# Side-chain changes in a minibinder against an archaeal HEPN domain

A proline set within a helix is the most distinctive residue of this site, where it lies among aliphatic and charged side chains. The target is a HEPN domain-containing protein from Candidatus Woesearchaeota, and the binder is a 70-residue minibinder. All structures and binding outcomes described here are computed, not measured.

Target sequence: MKFENALQNELVKKVSVDKLRAKSLLKASQQAILTASKIPKTESTFKSIVRELYEGLRQCCEAIGFIKGYKFNSHDCIAAFLKEILAEDTTANKFDRYRKLRNGINYYGDDVSKETVNEALIEIPKLTRELTKYCGELK

Starting binder: SLKDAEENVEFLKALLKIAARKAKDAAKDGNIEDAEDYILLLAFYAGIYEAAKKELKKEKKKDKKGGKKQ

Predicted structure:
Amino acid sequence: MKFENALQNELVKKVSVDKLRAKSLLKASQQAILTASKIPKTESTFKSIVRELYEGLRQCCEAIGFIKGYKFNSHDCIAAFLKEILAEDTTANKFDRYRKLRNGINYYGDDVSKETVNEALIEIPKLTRELTKYCGELK
Amino acid sequence: SLKDAEENVEFLKALLKIAARKAKDAAKDGNIEDAEDYILLLAFYAGIYEAAKKELKKEKKKDKKGGKKQ
Repeated sequence: MKFENALQNELVKKVSVDKLRAKSLLKASQQAILTASKIPKTESTFKSIVRELYEGLRQCCEAIGFIKGYKFNSHDCIAAFLKEILAEDTTANKFDRYRKLRNGINYYGDDVSKETVNEALIEIPKLTRELTKYCGELK
Repeated sequence: SLKDAEENVEFLKALLKIAARKAKDAAKDGNIEDAEDYILLLAFYAGIYEAAKKELKKEKKKDKKGGKKQ
């Protein structure tokens, strides 16, 4: 999906920069990743771990949106924002994979392998730390 | 449960090994920022692993007591 089309269809809106909301979302993002990291790692918790990791990644992206003057009404256009506004092609592709993974878990009853959970526990915290370069003006 | 505590410790042990290998590989490739990120993750998960080992010891004690209460 192109970001311009997401704007036209109101999946994302141009808004005033909101640093207070961005700070709040970053705190929630860090807490979600911390929570996911502390959940005991068993087959019965794998889906919950992935959900919580994705929540943290999404909240980080939404915080950057508010720093850049955008409010997301849908997760579907966040990858387009990462790619077209931030020029973060690799991060955009990875975000969209985790979005689809979470949707499969939530809406289609998909299982998640130990290997997928392991990779998410390493990759998502790394992605959110890399994205903090766009959050420097909050500090 | 004892089974859950055992699975958790084994998962975290494997996670630490993978994070350590990624740090080593990043350093070999000259990707210093990636190596630093993986080292920070390794340190973070090492703390969680130590807490998981303590929880496993607690669950082993509970399992002994629970088995006696049968």

The binder's first helix runs from the target's P40–T42 loop to its I122. The second crosses the target's L34, S37, P125, K126 and R129. Each step changes the best design so far, called the parent, and is compared with it.

## D34G/K60R

The predicted effect of D34G/K60R on binding is positive, and the variant becomes the parent. Binder D34 forms a salt bridge with target K126 but also lies near the negatively charged E130, and glycine gives up both interactions. Position 60 makes no lasting contact with either side chain. Relief of repulsion may contribute, as may a new hydrogen bond from binder Y45 to target S37.

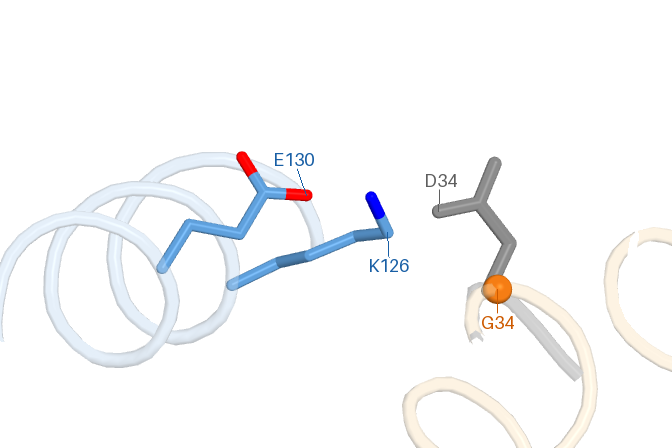
D34G beside target K126 and E130, with the old side chain gray, the new one orange and target residues blue. Each close-up shows one of several predicted models, with close polar atoms joined by dashes; the text counts only contacts that most of the models share.

## A19I/L40D

In the A19I/L40D variant, the modelled hold on the target is stronger, and both changes are kept. Binder A19 only grazes target I122, whereas the larger isoleucine rests against it. D40 replaces a marginal leucine contact with a salt bridge to target R129, which binder D37 relinquishes. Both suit their partners chemically, so either could account for the gain.

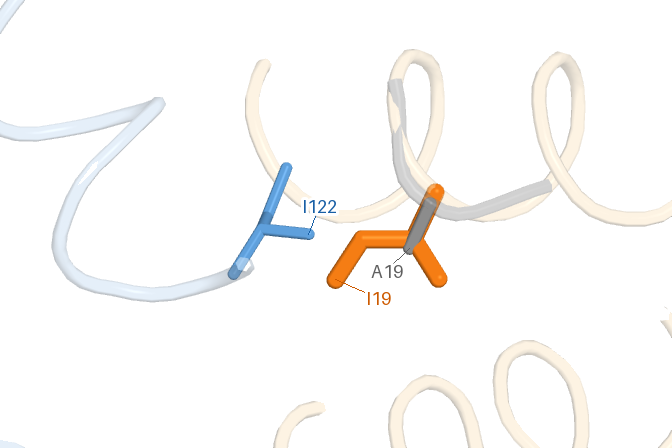
A19I beside target I122.

## A14D/G34D/L41F

A14D/G34D/L41F is judged better than the parent in predicted binding and replaces it. Binder position 14, previously out of contact, now pairs with target K114. The restored D34 recovers its bridge to target K126, along with its proximity to E130. F41 stays on target P125, whose ring suits an aromatic face, and trades I122 for K126. Binder D37 also bridges target R129 again, so several interactions may share the credit.

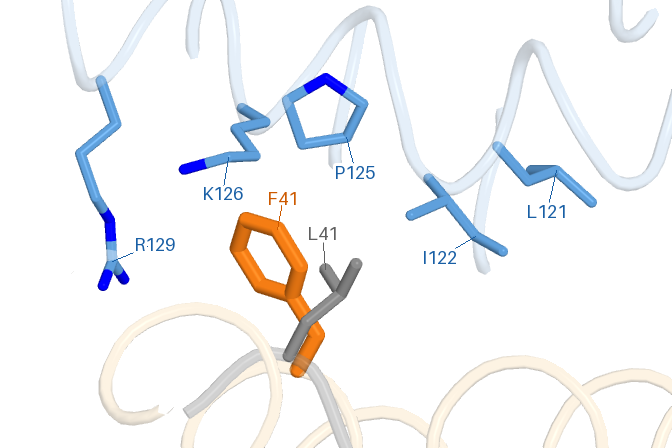
L41F among target L121, I122, P125, K126 and R129.

## D4S/D34W

D4S/D34W is predicted to destabilize the complex greatly and is discarded. Binder S4 retains little of the aspartate's contact with target T42, while W34 lies against target K126 without a salt bridge. Since glycine was tolerated at position 34, the lost bridge alone is an unlikely explanation. Tryptophan's bulk or the change at position 4 may matter.

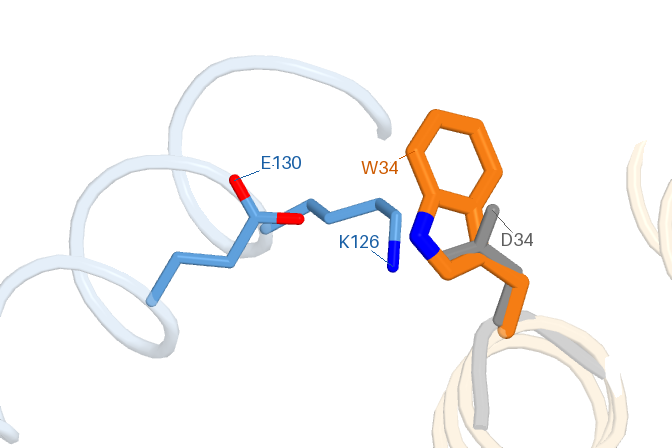
D34W beside target K126 and E130.

## E7Q/K22H/D40R

E7Q/K22H/D40R reduces predicted binding, so the parent stands. Binder Q7 touches target T42 as the glutamate does. H22, however, loses the lysine's bridge to target E119 and most of its contact with I122, and R40 puts a positive charge beside target R129. The disrupted charge pairs are the likeliest causes.

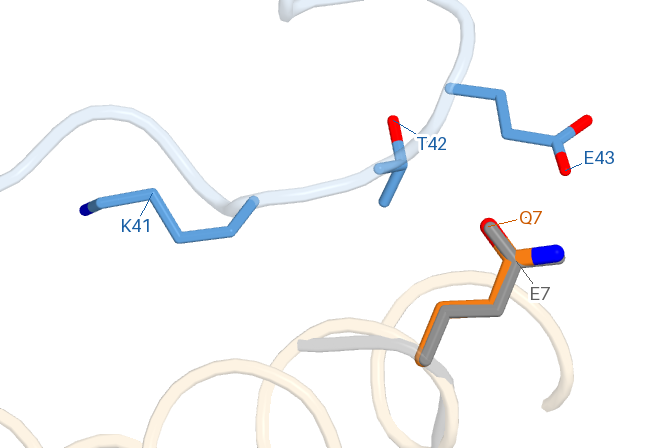
E7Q beside target K41, T42 and E43.

## I18S/D34Y/Y45L

The computed effect of I18S/D34Y/Y45L on binding is strongly negative, and the variant is dropped. In the parent, binder I18 rests on target N118 and D34 bridges target K126. Binder Y45 lies on target S37 and L121, hydrogen bonding to the former and to the backbone of the latter. The variant cannot be placed reliably, so its contacts offer no explanation.

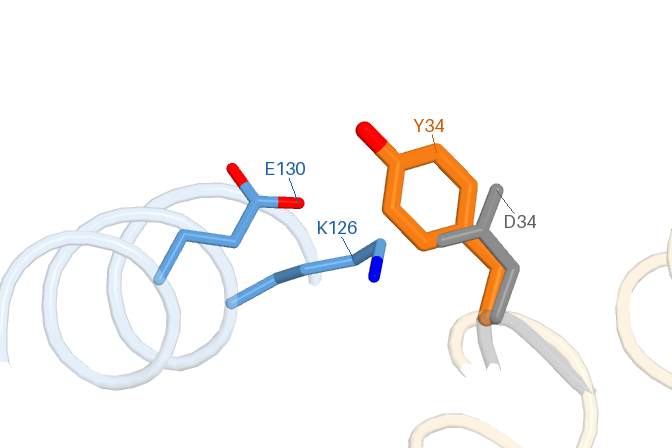
D34Y laid onto the parent's pose, beside target K126 and E130.

## D37E/Y38D

With D37E/Y38D, the binder's hold is expected to be weaker, and the parent is retained. Binder E37 keeps the bridge to target R129 but loses that to K126 and approaches E130. D38 exchanges the tyrosine's packing on target I122 and K126 for a bridge to K126, which binder D34 loses. A rearranged charge pair seems a poor substitute for an aromatic ring over a hydrophobic residue.

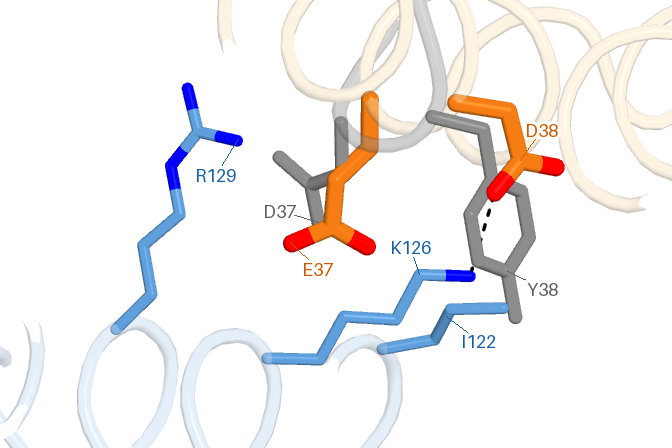
D37E and Y38D near target I122, K126 and R129.

## F11V/Y45Q

F11V/Y45Q is judged far worse in predicted binding and is set aside. Binder F11 nestles among target K41, F46, K114, V117, N118 and L121. The smaller valine no longer reaches V117 or L121, although its backbone hydrogen bonds to N118. Binder Q45 only brushes target S37 and K41, and the D40 bridge to target R129 also disappears. Uncovering hydrophobic surface is probably costly.

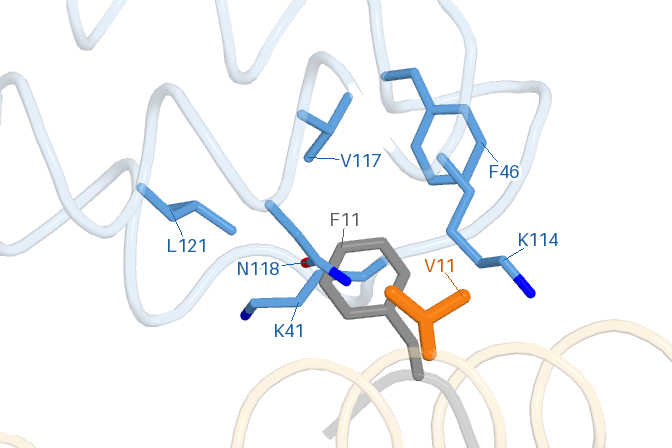
F11V among target K41, F46, K114, V117, N118 and L121.

## F11V/Y45L

F11V/Y45L is computed to destabilize the complex severely and is also dropped. The same aromatic rings are removed, and this time no trustworthy pose emerges. A hydrophobic replacement for binder Y45 thus fails to rescue the V11 design, though the cost of each change remains unknown.

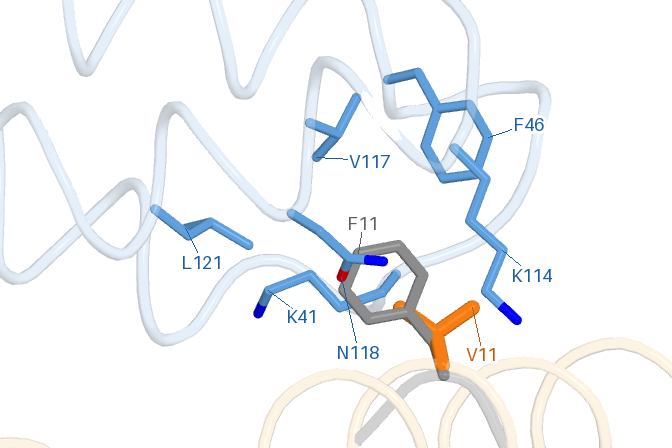
F11V laid onto the parent's pose, among target K41, F46, K114, V117, N118 and L121.

## F11W/L15K/Y45W

F11W/L15K/Y45W sharply reduces predicted binding and is rejected. The binder adopts a different pose, with W11 on target K23 and K139 and W45 on target L26 and K27. Binder K15 merely skims target K27, whereas the leucine rests on N118 and I122. Tryptophan may overfill the space around F11, or lysine may be unwelcome beside I122.

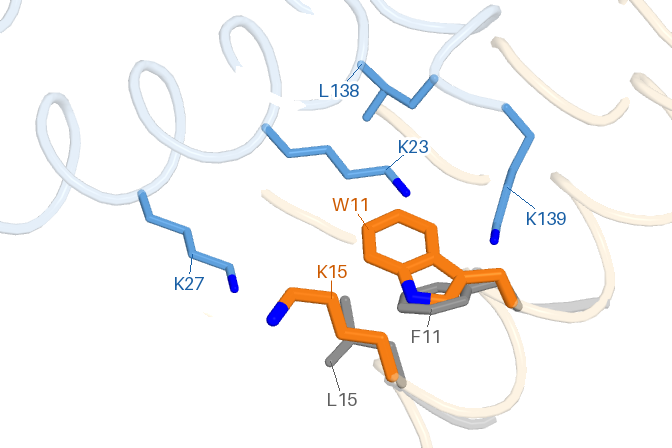
F11W and L15K, with the parent laid onto the new pose, near target K23, K27, L138 and K139.

## D14P/Y38H

The effect of D14P/Y38H on modelled binding is strongly negative, and the parent stays. Binder P14 loses the aspartate's contact and bridge with target K114, and H38 scarcely reaches target I122 and K126. Proline may also distort the first helix, consistent with binder L12 and I18 losing their contacts with target K41 and N118.

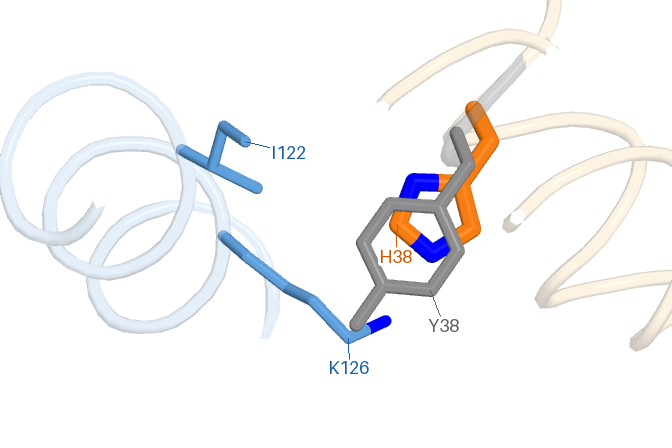
Y38H beside target I122 and K126.

## D14S/F41L

In the D14S/F41L variant, the predicted hold is weaker, so neither change is kept. Binder S14 has no charge to pair with target K114 and hardly touches it. L41 returns to target I122 and P125, leaving K126. The result supports the earlier gain from D14 and F41 without distinguishing between them.

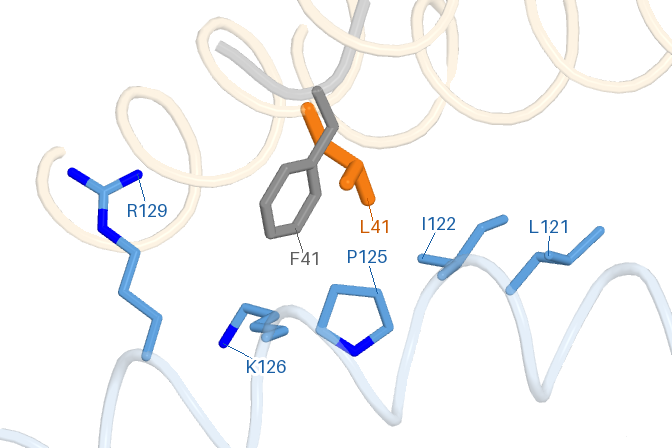
F41L among target L121, I122, P125, K126 and R129.

## D34E/I48M

D34E/I48M is judged far worse in computed binding and is discarded. Despite keeping its charge, binder E34 loses the bridge to target K126. M48 preserves the isoleucine's contact with target S37 and extends to K38. These modest differences do not explain so large a loss, although every variant with a residue larger than aspartate at binder position 34 has fared badly.

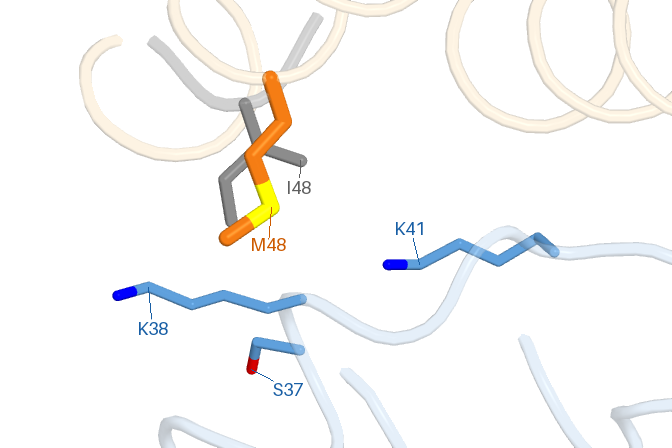
I48M beside target S37, K38 and K41.

## N8H/Y45W

N8H/Y45W leaves the predicted stability of the complex about unchanged, and the parent remains. Like the asparagine, binder H8 touches target P40 and hydrogen bonds to the K41 backbone, although a backbone-to-backbone bond is lost. W45 gives up the tyrosine's hydrogen bonds but covers target S37, K41 and L121. Aromatic packing may therefore suffice here, and W45 alone is unlikely to explain the earlier change of pose.

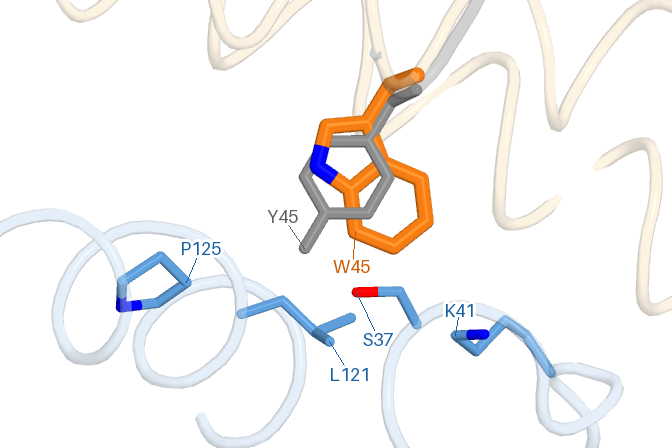
Y45W among target S37, K41, L121 and P125.

## N8Y/D40T/F44N

N8Y/D40T/F44N greatly reduces expected binding and is dropped. The changes replace the binder's contact with target P40 and K41, a bridge to target R129, and a ring lying on target L34 and S37. Without a dependable pose, the loss cannot be traced to any one of them.

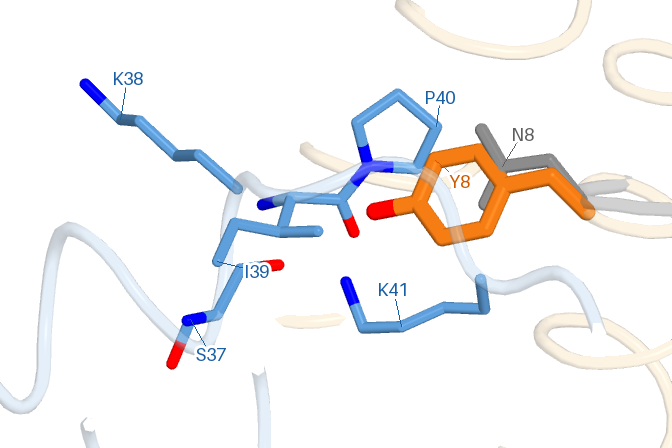
N8Y laid onto the parent's pose, beside target S37, K38, I39, P40 and K41.

## L15T/F44Y

The predicted effect of L15T/F44Y on binding is roughly neutral, so the parent is kept. Binder T15 exchanges packing on target N118 and I122 for a hydrogen bond to N118. Y44 stays on target L34 and S37 and adds a hydrogen bond to S37, while binder Y45 loses its contacts with target L121. The gains and losses may cancel.

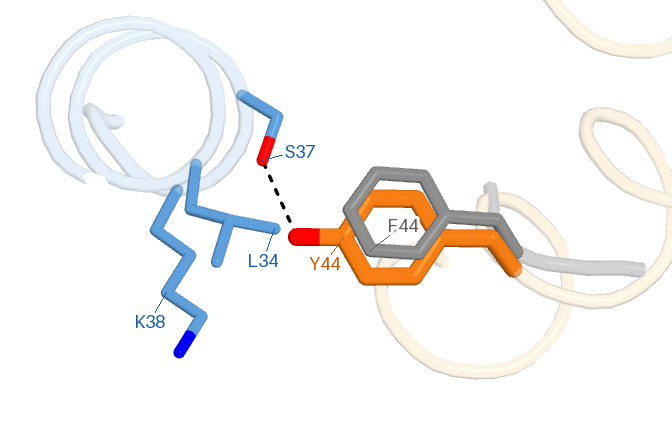
F44Y beside target L34, S37 and K38.

## The resulting design

The best design is the one formed in the third step, carrying A14D/A19I/L40D/L41F/K60R relative to the start. Its predicted binding is far better than that of the starting binder, and its interface is modelled with confidence.

Final binder: SLKDAEENVEFLKDLLKIIARKAKDAAKDGNIEDAEDYIDFLAFYAGIYEAAKKELKKERKKDKKGGKKQ

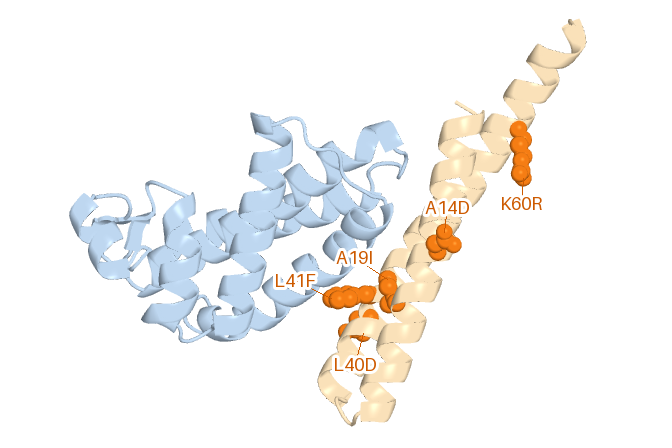
The whole final complex, with the target pale blue, the binder pale orange and side chains that differ from the start as orange spheres.

## What the target asks of a binder

Because the changes came in groups, preferences at single positions are inferences. The predictions favor an aromatic center, with binder F11 against target F46, V117 and L121, Y38 over target I122 and K126, and F41 on target P125. Near target L34, S37 and L121, binder position 44 accepts phenylalanine or tyrosine and position 45 tyrosine or tryptophan. Isoleucine at binder position 19 suits target I122, while position 15 tolerates leucine or threonine and position 8 asparagine or histidine.

Around this center, the predictions favor complementary charges: binder D14 for target K114, binder D34, D37 and D40 for target K126 and R129, and binder K22 for target E119. They disfavor replacing the aromatic rings with smaller side chains, enlarging binder position 34 beyond aspartate, placing a positive charge opposite target R129, and putting proline within the binder's first helix.